# Reading a minibinder's interface with a spore coat protein U/FanG domain

The starting design is an 85-residue minibinder that lays its first strand alongside a strand of the target, pairing backbone to backbone, while its second helix covers neighboring side chains. The target is a spore coat protein U/FanG domain-containing protein from Acinetobacter. All structures, and all verdicts on binding, come from computation rather than measurement.

Target: MKLRIATLFGVVMLSVALSHADSIANTFNVSITVKESCDIRTLTATDIDFGTVTQAAQNAYNSGQLNVACTSGTSYAIALQSSRKMVNIADPTVQVPYTLFQDSNYSKVWGSDSGTGLSQIGTGETQMIKIWGKVDAQDTAVPAGQYLDTVTAIVTY

Starting design: QEKKKKMKIIIMLPGGRYLVIEAEGRAENEEERERQRRRLRNALREYRREVERRNPEFALFTREMERQIMENIMNFFDEFLEENQ

Co-folded model of the target and the binder:
Amino acid sequence: MKLRIATLFGVVMLSVALSHADSIANTFNVSITVKESCDIRTLTATDIDFGTVTQAAQNAYNSGQLNVACTSGTSYAIALQSSRKMVNIADPTVQVPYTLFQDSNYSKVWGSDSGTGLSQIGTGETQMIKIWGKVDAQDTAVPAGQYLDTVTAIVTY
Amino acid sequence: QEKKKKMKIIIMLPGGRYLVIEAEGRAENEEERERQRRRLRNALREYRREVERRNPEFALFTREMERQIMENIMNFFDEFLEENQ
């Protein structure tokens, strides 16, 4: 389970202080106060799972998505925090590096730093943000097994 | 009046669940900042327990994962608080 993005909820306003941020939940609020707001909906999010690799002669590609709804005109940025290495679940010293990209041509890297992530402007509606993943063929010369990494998405607005 | 930036940290959990941590750009005091750190640690620990309970074969992975995530997210969170003071 390499990239998993979870979502929730409705619009949360001045009530940020009401969140006890360590709970596992979908959250839902009913309120009307127009403020800058962003919401993450993970029900349509997909993992980027390259699976078990046989030492391959070709690159592996896959994509995932993140749904984001920010108020119209709100600037937001998405950082993807990860080691950029999938590790063998039985032996963490064995690893497969991977790269995440912002575009379907695999040309603009999605870095781990806040300045190298994706910047967007909210439309008031849900925006589907694709995350494009690649594993180079030469990096799959590893023992057979299951390789995983966890990606943390951080939305700043 | 200066606007605080906001942050949502989304950590994926097995079974399509997730953990969301919300923060504003300033903690009002050091006690609140430390409380936020403690909440994150507890949430990640609970995540590790859940993964191990459901997938015992992942035990080595989840222990290493917890350490890496804790360090990386806490550093990011601290930088976020510093940048928005």
């Amino acid at each position: 389970m390499k990239l998993r993005i979870a979502t929730l909820f409705g619009v949360v306003m001045l009530s940020v202080a009401l969140s006890h941020a360590d709970s596992i939940a979908n959250t839902f609020n009913v309120s009307i106060t127009v403020k800058e707001s962003c919401d993450i909906r993970t029900l349509t999010a997909t993992d980027i799972d390259f699976g078990t690799v046989t030492q391959a002669a070709q690159n592996a590609y896959n994509s995932g998505q993140l749904n984001v709804a920010c108020t119209s005109g709100t600037s937001y940025a998405i950082a993807l925090q990860s080691s950029r290495k999938m590790v063998n679940i039985a032996d963490p010293t064995v690893q497969v590096p991977y790269t995440l990209f912002q575009d379907s041509n695999y040309s603009k890297v999605w870095g781990s730093d806040s300045g190298t992530g994706l910047s967007q402007i909210g439309t008031g509606e849900t925006q589907m943000i694709k995350i494009w993943g690649k594993v180079d063929a030469q990096d799959t010369a590893v023992p057979a097994g299951q390789y995983l990494d966890t990606v943390t998405a951080i939305v700043t607005y | 009046q200066e606007k605080k930036k906001k942050m949502k940290i989304i950590i994926m959990l097995p079974g399509g669940r997730y953990l969301v941590i919300e923060a504003e750009g300033r903690a009002e005091n050091e006690e609140e900042r430390e409380r936020q750190r403690r909440r994150l640690r507890n949430a990640l620990r609970e995540y590790r327990r859940e993964v191990e309970r459901r997938n015992p074969e992942f035990a080595l992975f989840t222990r290493e994962m917890e350490r890496q995530i804790m360090e990386n997210i806490m550093n990011f969170f601290d930088e976020f608080l510093e940048e928005n003071q």

Each mutant is made from, and compared with, the baseline: the best design so far.

## The helices and nearby loops

Problem: Binder Met12, in a loop, has no steady target contact, while Phe61, on the second helix, rests on target Val87, Ile89 and Leu148. What do M12Q and F61V do together?

Solution: Computed binding goes down, and the baseline stays. No reliable pose emerges. Valine may be too small for this hydrophobic patch, but either change could be responsible.

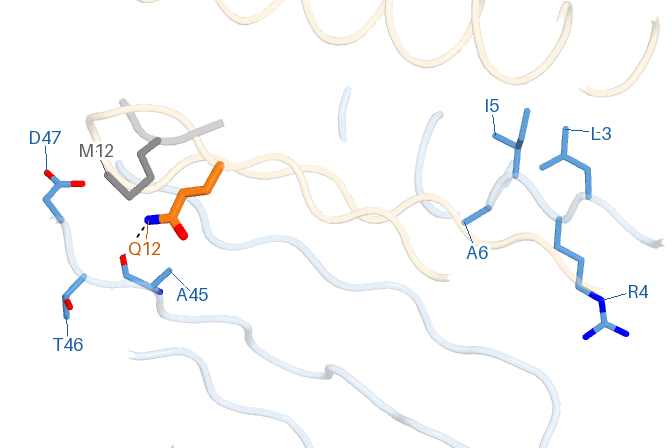
M12Q near target Ala45, Thr46 and Asp47, with the old side chain gray, the new one orange and target residues blue. Only one of the repeated predictions is pictured each time, with dashes for its possible hydrogen bonds; only those that persist from model to model count as bonds in the text.

Problem: F61Y alters the same ring, and M65K replaces a helix methionine that grazes target Thr150. How does this pair fare?

Solution: The mutant is expected to be a much stronger binder and becomes the baseline. In a shifted pose, Tyr61 packs against target Val87, Leu148 and Asp149 and hydrogen-bonds to Thr150, including its backbone. Lys65 forms a salt bridge with target Asp149, and binder Tyr47 now reaches target Thr150. Both changes plausibly suit this partly polar patch, so they share the credit.

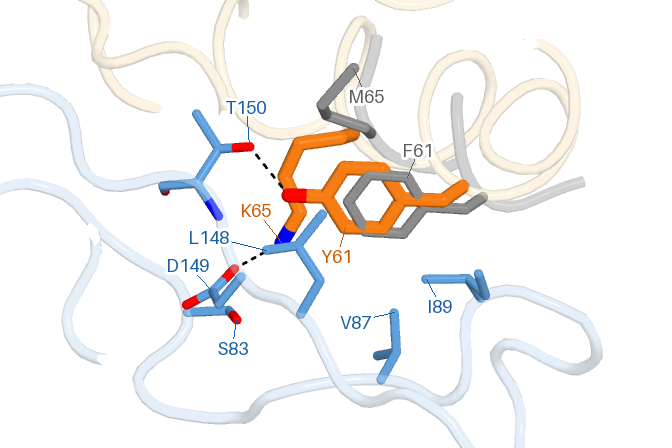
F61Y and M65K with target Val87, Leu148, Asp149 and Thr150.

Problem: Binder Tyr47, on the first helix, touches and hydrogen-bonds to target Thr150. What follows from Y47L?

Solution: Computed binding drops sharply, so Tyr47 stays. Leucine, shorter and lacking a hydroxyl, finds no steady partner. The pose shifts, and binder Lys3 loses its salt bridge to target Glu36.

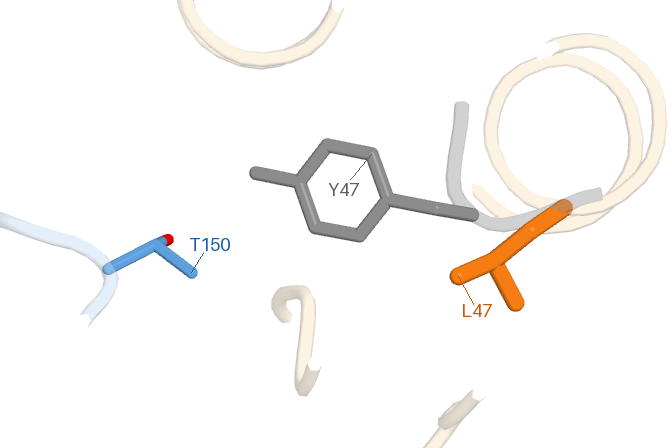
Y47L beside target Thr150.

Problem: In the binder's loops, Gly16 makes a backbone hydrogen bond with target Ala45, and Phe58 lies against target Ile89 and Leu148. What about G16M with F58Q?

Solution: This mutant is expected to be a far weaker binder and is set aside. It has no dependable pose. Methionine may strain a turn that suits glycine, or polar glutamine may cover the hydrophobic pair poorly.

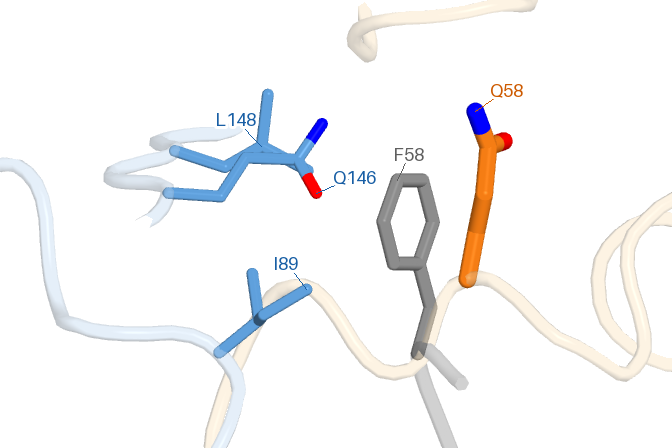
F58Q, laid onto the baseline's pose, near target Ile89, Gln146 and Leu148.

Problem: Y47F removes the hydroxyl from the binder ring at target Thr150, and E64D shortens a helix residue with no steady contact. What happens?

Solution: Computed binding falls steeply, and neither change is kept. The pose shifts, leaving Phe47 brushing target Thr7. Together with Y47L, this suggests the hydroxyl matters in this baseline, although E64D may contribute.

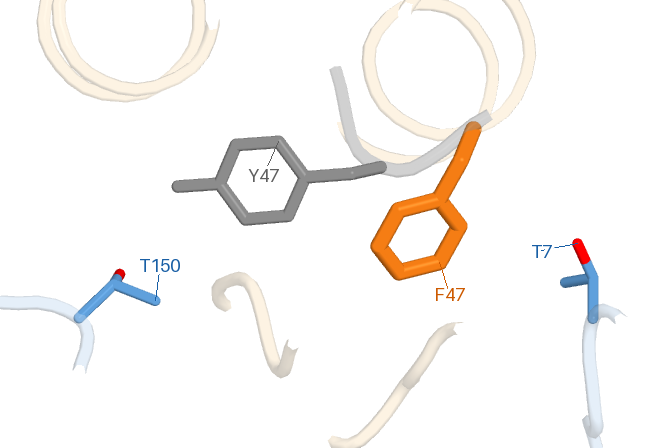
Y47F with target Thr7 and Thr150.

## The paired strand

Problem: Binder Ile11 lightly touches target Thr150, Val151 and Thr152. What does I11V do?

Solution: A weaker binder is expected, so Ile11 remains. Valine only skims target Thr152, and the pose moves, breaking binder Tyr47's hydrogen bond to target Thr150. Even light contacts may help position the strand.

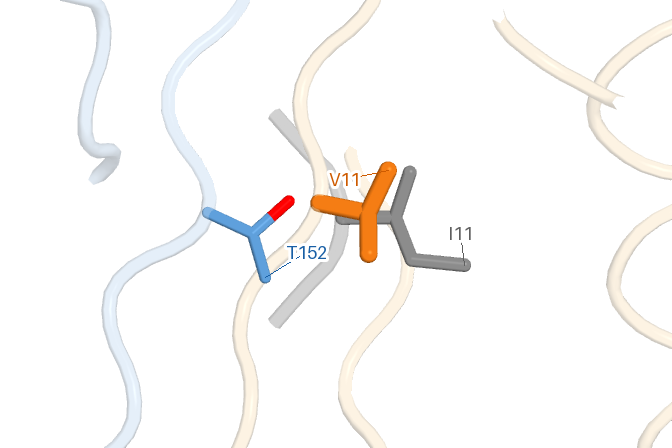
I11V at target Thr152, with the old binder laid onto the new pose.

Problem: Binder Lys6 packs and pairs backbones with target Tyr157, but sits near the like charge of target Lys35. How does K6T fare?

Solution: Computed binding goes down, and the baseline holds. Threonine removes the charge and keeps both Tyr157 interactions, yet binder Met7 and Lys8 lose packing on target Thr156 and Ile40, respectively. The local contacts do not explain why.

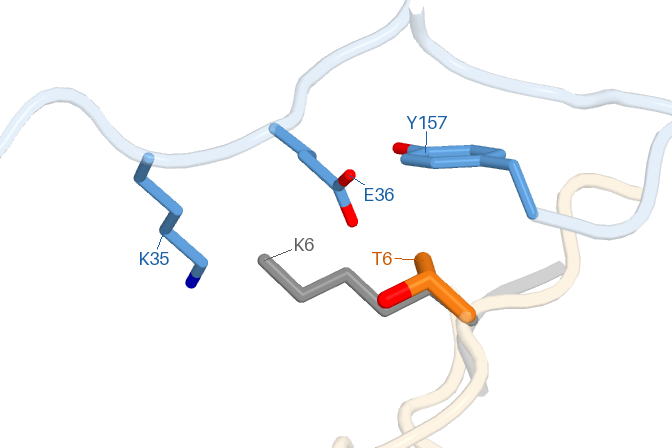
K6T near target Lys35, Glu36 and Tyr157.

Problem: Binder Ile10 contacts target Ile40 and Ala153, pairing with the latter's backbone, while loop residue Glu57 grazes target Ile89. What comes of I10M with E57Y?

Solution: The mutant is expected to be a weaker binder and is dropped. Met10 reaches target Leu43, Ala45, Leu66 and Ala153 but leaves Ile40, and Tyr57 still only grazes target Ile89. Methionine's flexibility may offset its reach, though its effect is not isolated.

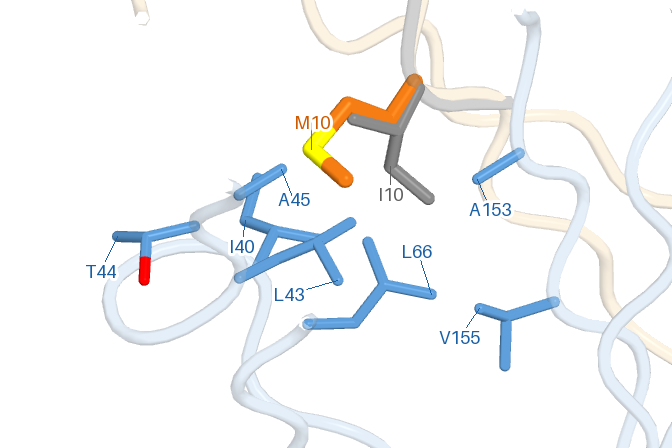
I10M among target Ile40, Leu43, Ala45, Leu66 and Ala153.

Problem: Binder Ile10 still rests on target Ile40 and Ala153. What does I10L do alone?

Solution: Computed binding goes up, making this the baseline. Leucine keeps the backbone bond and packs against target Ile40 and Thr42. As the pose shifts, binder Leu13 meets target Thr150, while binder Tyr47 loses its hydrogen bond there and Met12 leaves target Val151. Leucine's different branching may let the strand settle better.

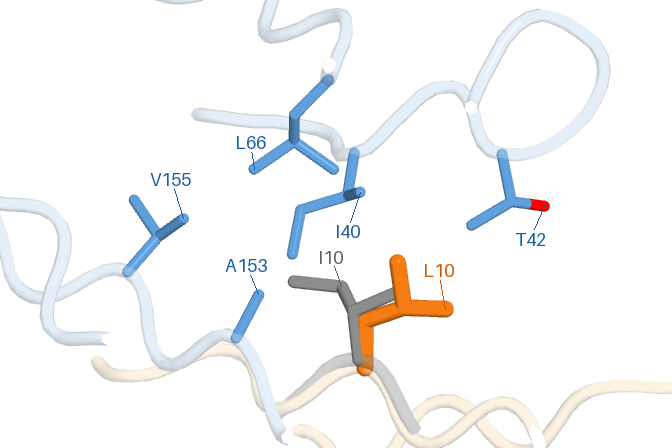
I10L with target Ile40, Thr42 and Ala153.

Problem: Binder Lys8 packs on target Cys38 and Ile40, hydrogen-bonds to the backbones of Cys38 and Val155, and forms a salt bridge with Asp39. What follows from K8I?

Solution: A stronger binder is expected, and K8I is carried forward. Isoleucine keeps the Val155 backbone bond and nestles among target Cys38, Ile40, Leu43 and Tyr157. Binder Glu22 also gains a hydrogen bond to target Tyr157. Filling this hydrophobic site with a strand-favoring residue apparently outweighs the lost salt bridge.

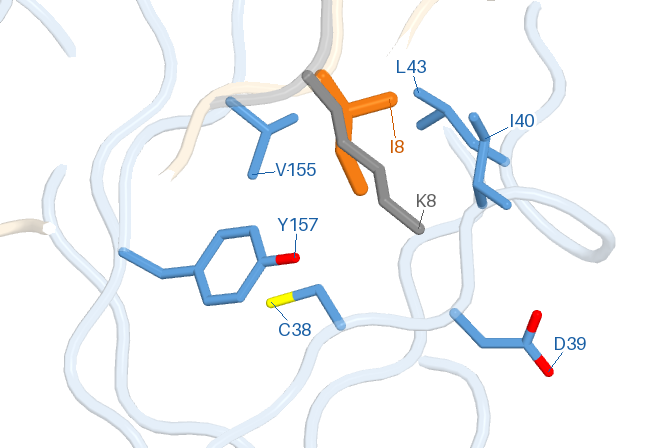
K8I among target Cys38, Asp39, Ile40, Leu43 and Tyr157.

## Around target Leu148 and Thr150

Problem: Binder Pro14, in the loop after the first strand, lies against target Leu148. What is the effect of P14R?

Solution: Computed binding plunges, so proline stays. Arginine merely brushes target Asp47, Gln146 and Leu148, forming no salt bridge. Proline probably supplies both a compact nonpolar contact and loop stiffness.

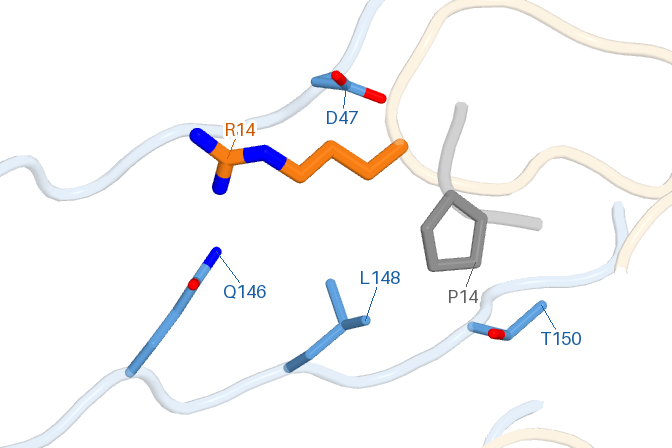
P14R near target Asp47, Gln146 and Leu148.

Problem: Next door, binder Leu13 packs against target Thr150. What about L13A?

Solution: The mutant is expected to be a much weaker binder and is discarded. Alanine scarcely reaches the threonine, and the pose shifts. Binder Met12 regains target Val151, which apparently cannot replace leucine's bulk.

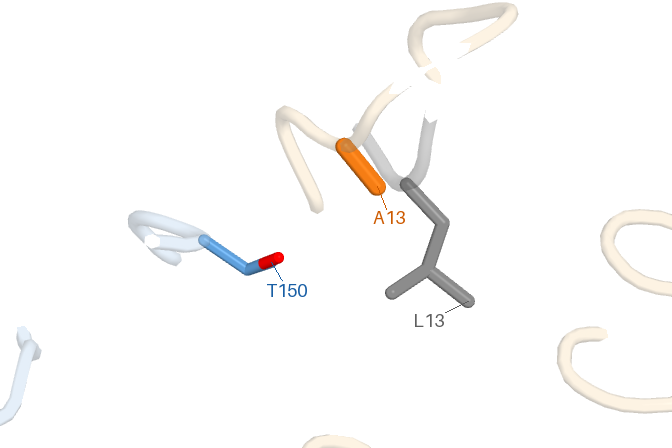
L13A beside target Thr150.

Problem: Binder Glu2 has no steady target contact, and Phe58 covers target Ile89 and Leu148. How do E2P and F58V fare together?

Solution: Computed binding goes far down, and neither is retained. Pro2 finds no partner, and Val58 touches only target Ile89. As with the F58Q pair, losing the ring is a plausible but unisolated cause.

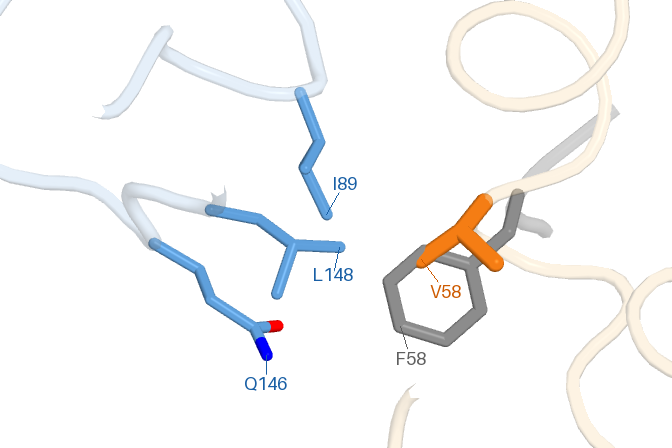
F58V near target Ile89, Gln146 and Leu148.

Problem: Binder Tyr61 packs against target Val87, Leu148 and Asp149 and hydrogen-bonds to Thr150. What does Y61V do?

Solution: A far weaker binder is expected, so tyrosine remains. Valine contacts only target Val87 and Ile89, and binder Leu13 and Lys65 lose their packing on target Thr150. This site seems to need the reach of a ring, probably helped by its hydroxyl.

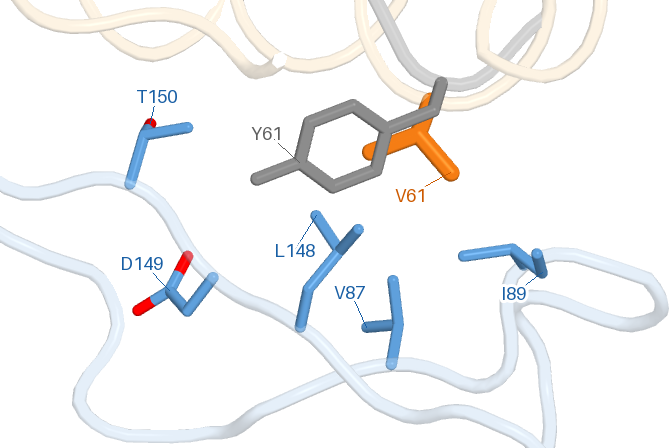
Y61V with target Val87, Ile89, Leu148, Asp149 and Thr150.

## Beside target Tyr157

Problem: Binder Lys6 still packs and pairs with target Tyr157, near target Lys35, while helix residue Met74 has no steady contact. What do K6G and M74L do together?

Solution: Computed binding goes up, and both changes enter the baseline. Gly6 keeps only the backbone bond, and Leu74 has no steady target contact. Charge relief alone is an unconvincing explanation, since K6T also removes the charge. Glycine's flexibility or an effect of leucine within the binder may help, but the contacts cannot settle it.

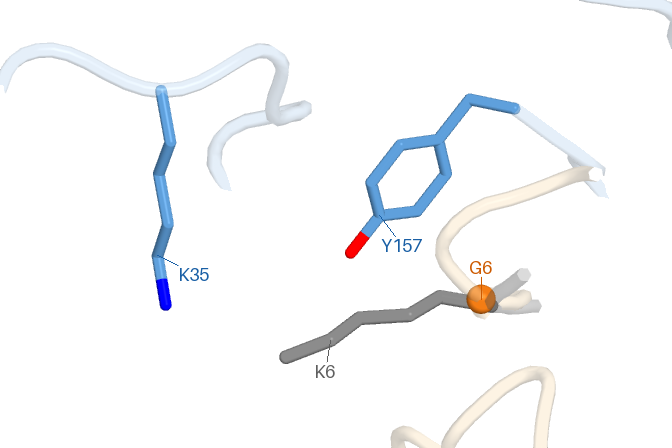
K6G near target Lys35 and Tyr157.

## What this target wants

The best design carries K6G, K8I, I10L, F61Y, M65K and M74L. It is expected to be a much stronger binder than the start, and its interface is predicted with confidence.

Final design: QEKKKGMIILIMLPGGRYLVIEAEGRAENEEERERQRRRLRNALREYRREVERRNPEFALYTREKERQIMENILNFFDEFLEENQ

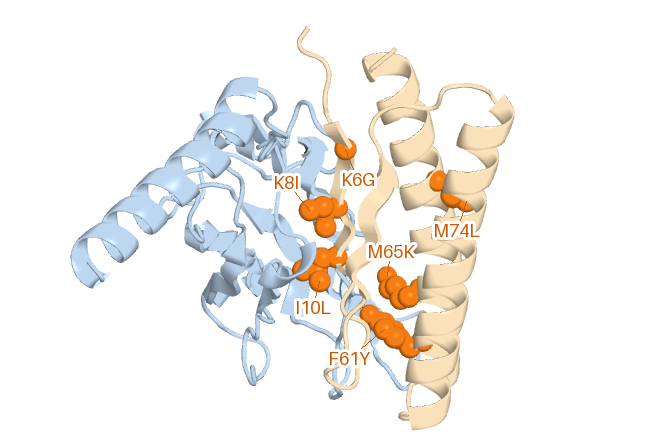
The final complex, with the target pale blue, the binder pale orange and side chains that differ from the start as orange spheres.

The predictions favor a binder strand paired with target Ala153, Val155 and Tyr157, with branched hydrophobic side chains, Ile8 and Leu10, facing the target's Cys38 to Ala45 stretch. They also favor keeping binder Ile11, Leu13 and Pro14 along target Thr152, Thr150 and Leu148.

Over target Val87, Ile89 and Leu148, the favored binder residues are aromatic: Phe58, and Tyr61 with its hydrogen bonds to target Thr150. Binder Lys65 complements target Asp149, though it is tested only alongside Tyr61. Binder Tyr47 is worth keeping, even though its hydrogen bond is absent from the final model.

The predictions disfavor shrinking binder positions 11, 13 and 61, arginine at 14 and threonine at 6, and they suggest caution in replacing Gly16 or Phe58. Here a good side-chain fit can count for more than a salt bridge.